Q: What surface does this binder cover?

A: A mostly helical patch and its neighbouring loops on a thioesterase domain-containing protein from Agaricales, mixing hydrophobic and acidic side chains. The minibinder has 64 residues and two helices. All structures and outcomes here are computed, not measured.

Q: The target sequence is: MASSTKDFDSGSGKELDISLEVSNIAGNASPDIKAFVANPLWIANSETSFAIKIAKNIVVTEVSILPKNEEPLKKEARVVCEMAVTEDMLNGGGKIHGGCSATLVDICTSYALIAYNMAVIGEATPSVSQAINMVYHSPADLGDKLKIVNTTMSVGARAMSARCEIWNASQHRLVASGTHITMQPSLPKSKL

The starting binder is: SLEEELKRLEKEMEYIKEQMAKVKELGKKYKSDDPKIRKEHLKMLDEQYNQKKARYDEIKEILA

This is the structural model for those sequences.
């Protein structure tokens, strides 16, 4: 009964629902790749998942598979996400918390890695985080619109990397940038 | 509590079923899409469902 109804999509774990309406997602990826990438279950599949309230507000707005400028026979995935800064994202000074920005880099670069793996390799590749490197450039205020741009850098047999830029589209400033390094889980301890 | 977890699992399993239906309907809407990608998407959803179902059945047995 809660089949396609909005009420089910708005529940606790149910509120991780990023719409599968791929017509609203820009970029050249196929509809199936767009739907796969935009599915929130990759990042959080329970109402008790870490940062679930933030994750459910992330909207994928573009999925593209592009030639690399420097090596046109090689490909990169570009995934753009958008969200507004909400109260639960703020530090004590009323600005986006640095830990929140790092969480956005973690989540959103993973969307780009997923897009690359599905479009170029054709299957999901399990991975665990090895490193997230952050640079904080400027603040973002409650209600500011964030544009979060993610691009895969290297996808090899054992290691994958992507970069992220978080832009304040309301104030036209770079908020933060980061790099996410992941590896196949068959290696010794990967993430703490 | 176990009763609260059971209710949560029911909702999450139902949500996954709805997502599977949406993914299947996507193939009808666009026609010329990549059925291999759609199959992989459905496989991922089915695996998540089965993990939750296993925990659900475990709790039902405990509470029986």
């Amino acid at each position: 009964m809660a089949s396609s109804t909005k009420d089910f999509d708005s529940g606790s774990g149910k509120e991780l629902d990023i719409s599968l309406e791929v017509s609203n997602i820009a970029g050249n990826a196929s509809p199936d790749i767009k739907a796969f990438v935009a599915n929130p279950l990759w990042i959080a599949n329970s109402e008790t998942s870490f940062a679930i309230k933030i994750a459910k507000n992330i909207v994928v707005t573009e999925v593209s598979i592009l030639p690399k400028n420097e090596e046109p026979l090689k490909k990169e995935a570009r995934v753009v996400c958008e969200m507004a800064v909400t109260e639960d994202m703020l530090n004590g000074g009323g600005k986006i918390h640095g830990g929140c920005s790092a969480t956005l880099v973690d989540i959103c670069t993973s969307y780009a890695l997923i897009a690359y793996n599905m479009a170029v390799i054709g299957e999901a590749t399990p991975s665990v985080s090895q490193a997230i490197n952050m640079v904080y450039h400027s603040p973002a205020d409650l209600g500011d619109k964030l544009k979060i741009v993610n691009t895969t850098m290297s996808v090899g047999a054992r290691a994958m990397s992507a970069r992220c830029e978080i832009w304040n589209a309301s104030q036209h400033r770079l908020v933060a940038s980061g790099t996410h390094i992941t590896m196949q889980p068959s290696l010794p301890k990967s993430k703490l | 509590s176990l009763e609260e977890e059971l209710k949560r699992l029911e909702k999450e399993m139902e949500y996954i079923k709805e997502q599977m239906a949406k993914v299947k309907e996507l193939g009808k809407k666009y026609k010329s899409d990549d059925p291999k990608i759609r199959k992989e998407h459905l496989k991922m959803l089915d695996e998540q469902y089965n993990q939750k179902k296993a925990r659900y059945d475990e709790i039902k047995e405990i509470l029986a």

Is binding preserved in the E40Q variant?

A: Preserved and improved, by prediction, so this becomes the parent sequence. On the binder's second helix, Gln40 rests against target Met118 and Glu123, just as Glu40 does. Those contacts don't explain the gain, though new ones elsewhere may contribute, including binder His41 against target Trp42.

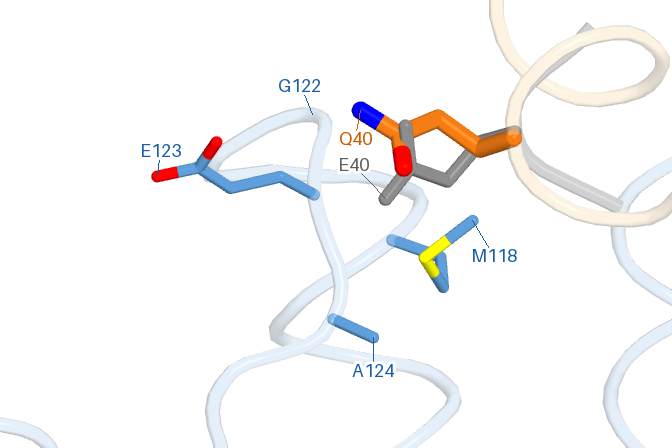
E40Q is shown near target Met118 and Glu123, with the old side chain gray, the new one orange and target residues blue. The close-ups each come from a single predicted structure, whose polar contacts are dashed; the text counts only contacts that most of the models share.

Q: Do E12A, E18K and L26M together give better affinity than the parent sequence has?

A: No, poorer predicted affinity. On the binder's first helix, Ala12 loses glutamate's hydrogen bonds to target Ser46 and the Glu47 backbone. Lys18 removes a like-charge pairing with target Glu15, and Met26 trades target Ile18 for Ser19, Pro31, Asp32 and Ala35. The lost bonds are plausible culprits, but no swap is isolated.

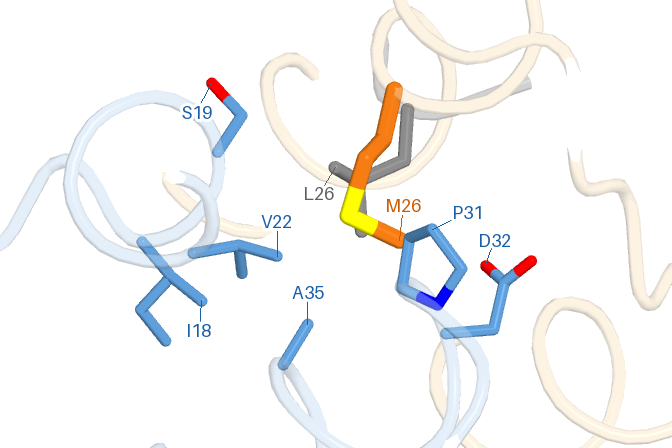
L26M is shown with target Ile18, Ser19, Pro31, Asp32 and Ala35.

Q: What's the effect of Q19H on binding?

A: Negative, as modelled. Binder Gln19 only grazes target Ile18, Asn39 and Leu41, whereas histidine settles against Asn39. Binder His41 loses its hydrogen bond to that asparagine and its contact with target Trp42, so the new ring may compete for space.

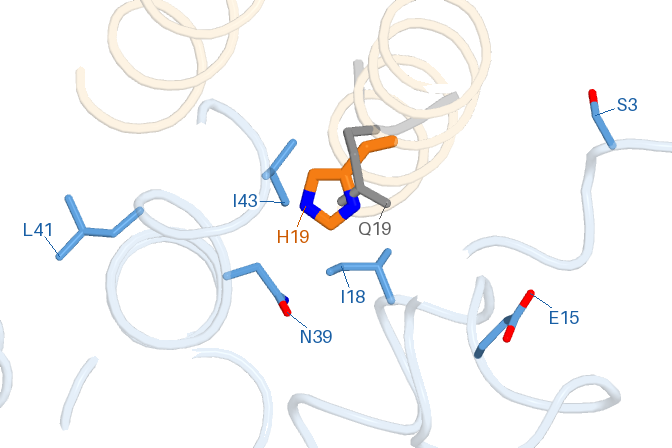
Q19H appears beside target Ile18, Asn39 and Leu41.

Q: What's the verdict on Y15Q?

A: Neutral, with predicted binding about unchanged. Binder Tyr15 lies against target Leu41, while glutamine finds no lasting partner. That aromatic contact seems dispensable, though the parent sequence keeps it.

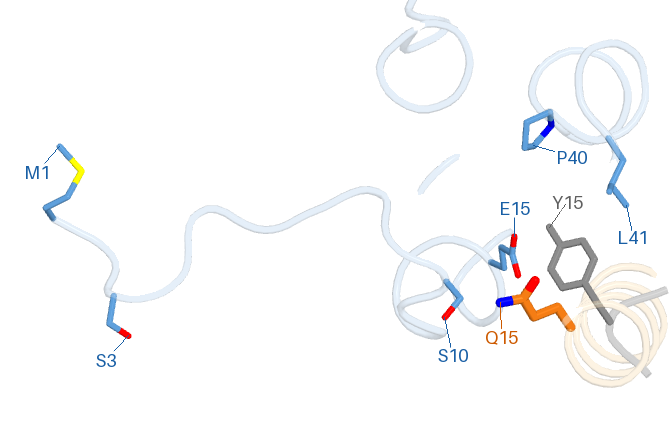
Y15Q is drawn near target Pro40 and Leu41.

Q: Rate E18M as positive, negative, or null for affinity.

A: Null, the predictions suggest. Methionine removes binder Glu18's charge from beside target Glu15 but makes no stable contact, and binder Lys22 loses a hydrogen bond to the target's Leu16 backbone. The swap isn't kept.

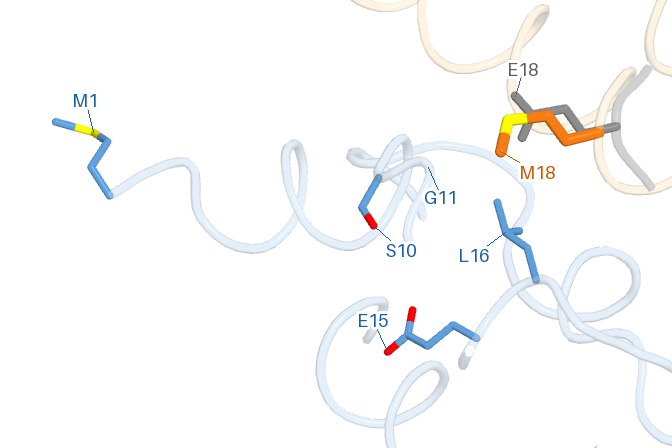
E18M is shown near target Glu15 and Leu16.

Q: Is binding preserved with Q48M?

A: Preserved and improved in the prediction, and the swap carries forward. On the binder's second helix, Gln48 hydrogen-bonds to the backbone of target Leu41. Methionine instead nestles against target Leu41, Trp42 and Asn45. Covering this largely hydrophobic patch with a flexible, nonpolar chain is probably worth more than the bond.

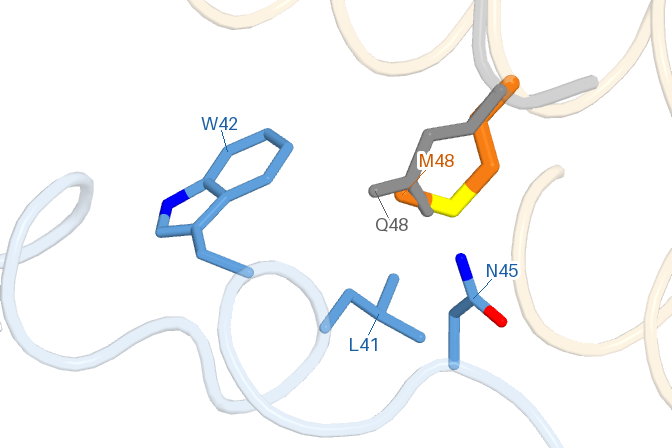
Q48M appears with target Leu41, Trp42 and Asn45.

Q: Does E18Q give better affinity than this parent sequence has?

A: No, about equal computed affinity. Neither side chain at binder position 18 holds a target contact now, so there seems little for the swap to change. Glutamate stays.

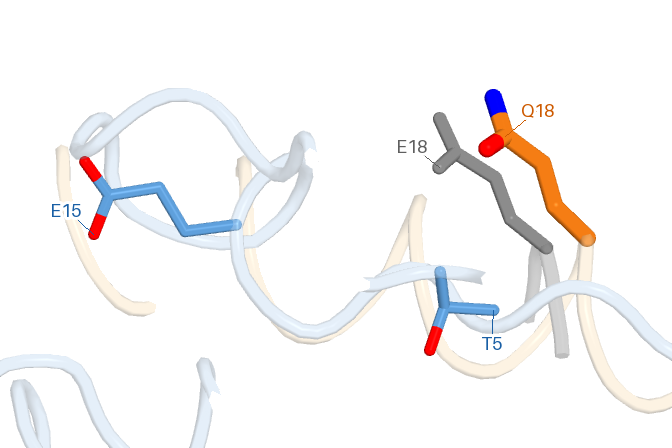
E18Q is drawn with target Thr5 and Glu15.

Q: What's the effect of combining K11R, E18Q and L26V?

A: Positive for predicted binding, and all three enter the parent sequence. Binder Arg11 forms a salt bridge with target Glu47, where lysine has no regular partner. Gln18 stays unengaged, and the smaller Val26 keeps target Pro31 while giving up leucine's contacts with Val22 and Asp32. E18Q alone is neutral and the salt bridge is an appealing explanation, but valine's contribution can't be separated out.

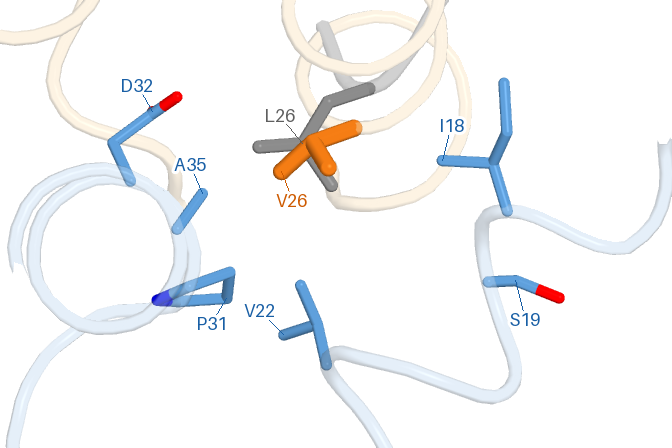
L26V is shown beside target Val22, Pro31 and Asp32.

Q: What's the verdict on Y30H?

A: Neutral. Modelled binding is much the same, and tyrosine stays. In the binder's loop, Tyr30 touches target Val22 and Pro31, while histidine touches Ser19 and Pro31. Either ring apparently serves against the proline.

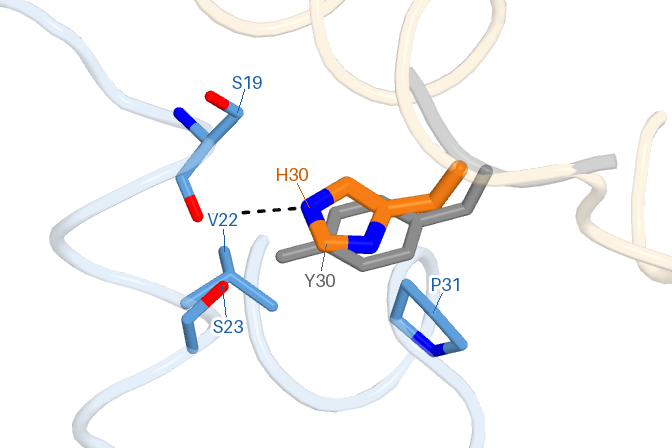
Y30H appears near target Ser19, Val22 and Pro31.

Q: Is R8S positive, negative, or null for affinity?

A: Most likely null, by prediction, so it isn't adopted. Binder Arg8 leans on target Glu47 and Thr48. Serine hydrogen-bonds to Glu47 instead, perhaps offsetting the lost packing.

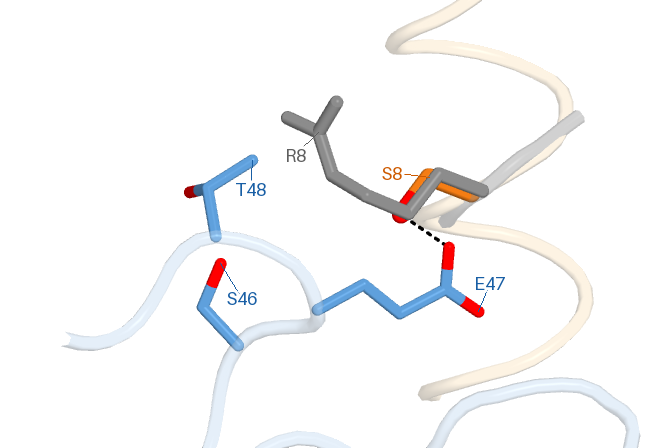
R8S is drawn with target Ser46, Glu47 and Thr48.

Q: Is binding preserved in the L45K variant?

A: No, it's predicted to fall sharply. Leu45, on the binder's second helix, sits against target Trp42, whereas lysine merely brushes target Asn39, Leu41 and Asn45. Other contacts go too, including binder Glu12's hydrogen bond to target Ser46. A charged group is probably costly here, where it would shed water without gaining an opposite charge.

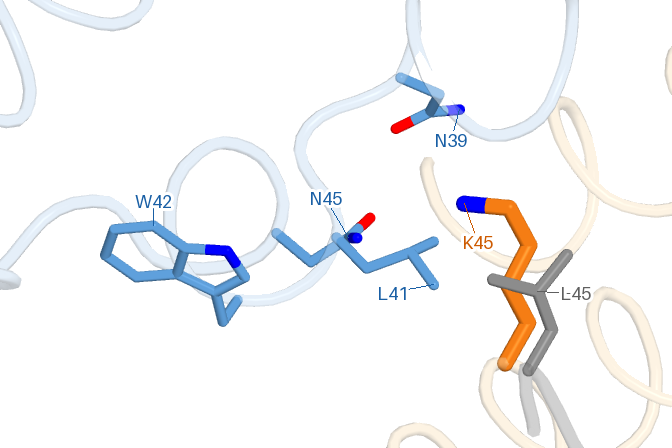
L45K is shown with target Asn39, Leu41, Trp42 and Asn45.

Q: Does K43E give better affinity than the parent sequence has?

A: No, expected affinity is about equal. Neither residue at binder position 43 engages the target, which may be why reversing the charge is tolerated. Binder Lys22 gains a salt bridge to target Asp17 without evident benefit.

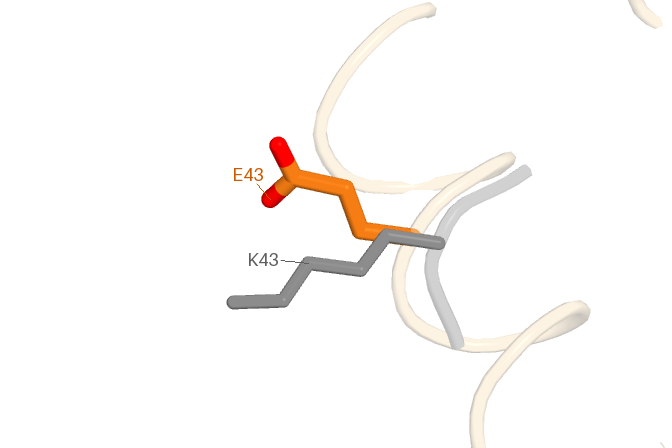
K43E is shown with no target residue close enough to draw.

Q: What's the effect of R8H, I37L and M48D together?

A: Negative, and strongly so in the prediction. Binder His8 keeps target Glu47 but loses Thr48, and Leu37 keeps target Ile33 and Met118 but loses Asp32. Binder Asp48 loses methionine's contact with target Trp42 and scarcely reaches Leu41 and Asn45. A short, charged side chain seems ill-suited to that patch, though all three swaps may contribute.

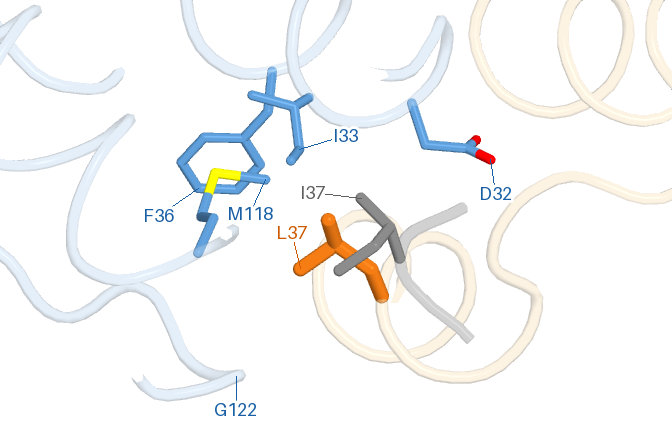
I37L appears beside target Asp32, Ile33 and Met118.

Q: What's the verdict on Q19H with E47D and M48Q?

A: Unfavourable, with much weaker predicted binding. Binder position 19 shifts from target Leu41 to Leu20 and Asn39, while binder position 47 has no steady partner either way. Gln48 regains its hydrogen bond to the target's Leu41 backbone, but binder positions 41, 45 and 48 all lose target Trp42. That fits the single swaps at 19 and 48, without showing each one's share.

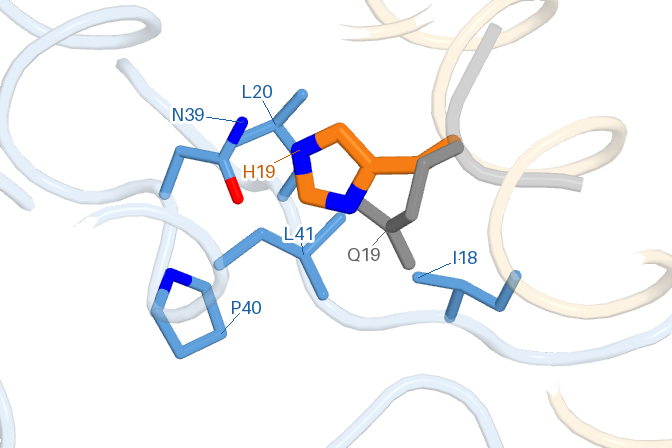
Q19H is drawn with target Leu20, Asn39 and Leu41.

Q: Rate E12N as positive, negative, or null for affinity.

A: Negative, the predictions indicate. Binder Asn12 still touches target Ser46 and hydrogen-bonds to Glu47, but lacks glutamate's hydrogen bond to Ser46. Glutamate's reach seems to matter more than the drawback of its charge near target Glu47.

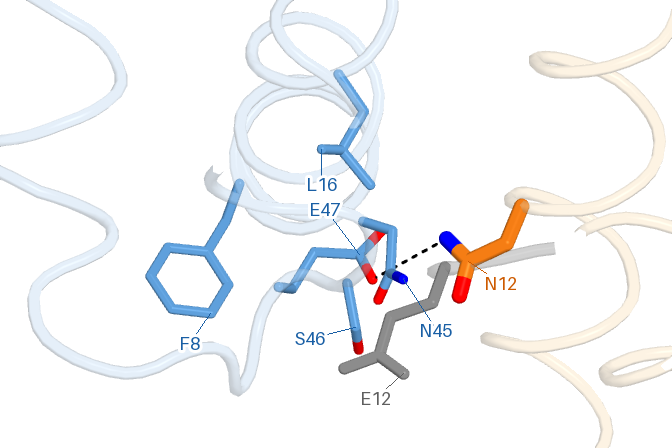
E12N is shown near target Asn45, Ser46 and Glu47.

Q: Is binding preserved with Q40D?

A: Yes, essentially preserved as modelled, though glutamine stays. Binder Gln40 now contacts target Met118 and hydrogen-bonds to the Ala124 backbone, while aspartate only skims Met118 and Gly122. A new hydrogen bond from binder Lys36 to the target's Gly122 backbone may compensate. Negative charge alone therefore doesn't explain Glu40's poorer showing.

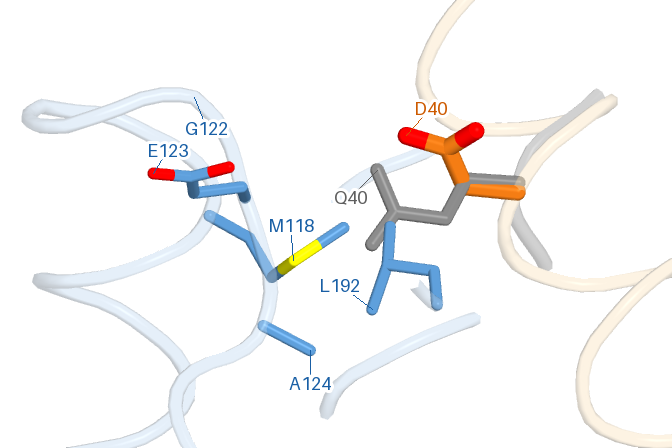
Q40D appears with target Met118, Gly122 and Ala124.

Q: Do R11E, I37A and H41F give better affinity than the parent sequence has?

A: No, far poorer predicted affinity. Binder Glu11 replaces the salt bridge to target Glu47 with a like-charge pairing, and Ala37 no longer reaches target Met118. Binder Phe41 keeps target Ala35 and Phe36 but loses Trp42, and its ring cannot make histidine's hydrogen bond to Asn39. Any of these could hurt.

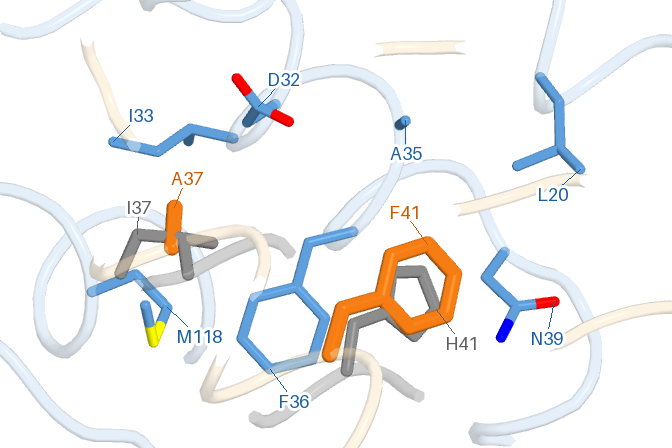
H41F and I37A are shown with target Ile33, Phe36, Asn39 and Met118.

Q: Which design is best overall?

A: The one carrying K11R, E18Q, L26V, E40Q and Q48M. It is predicted to bind far better than the start, with a confidently modelled interface.

Its sequence is: SLEEELKRLEREMEYIKQQMAKVKEVGKKYKSDDPKIRKQHLKMLDEMYNQKKARYDEIKEILA

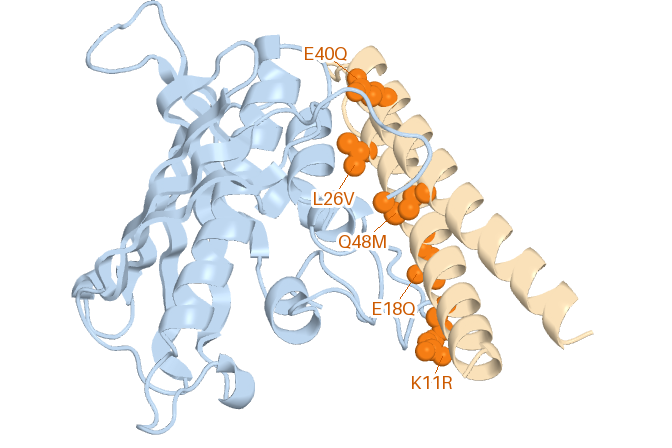
The whole final complex shows the target in pale blue and the binder in pale orange, with side chains that differ from the start as orange spheres.

Q: What does this target want from a binder?

A: The predictions favour nonpolar side chains around target Leu41 and Trp42, especially binder Leu45 and Met48, and a long hydrogen-bonding glutamate at position 12 for target Ser46. Binder Arg11 opposite target Glu47, Ile37 against target Ile33 and Met118, and His41 bonded to target Asn39 also look useful, though they change only in combinations. Binder Met44 on target Phe36 and Trp42, and Arg38 paired with target Asp32, are supported by contacts alone.

Binder positions 8, 15, 18, 30 and 43 tolerate the single swaps tried, and position 40 does better with glutamine than glutamate. The predictions argue against histidine at 19, shortening Glu12 and, above all, replacing the nonpolar residues facing target Trp42 with charged ones.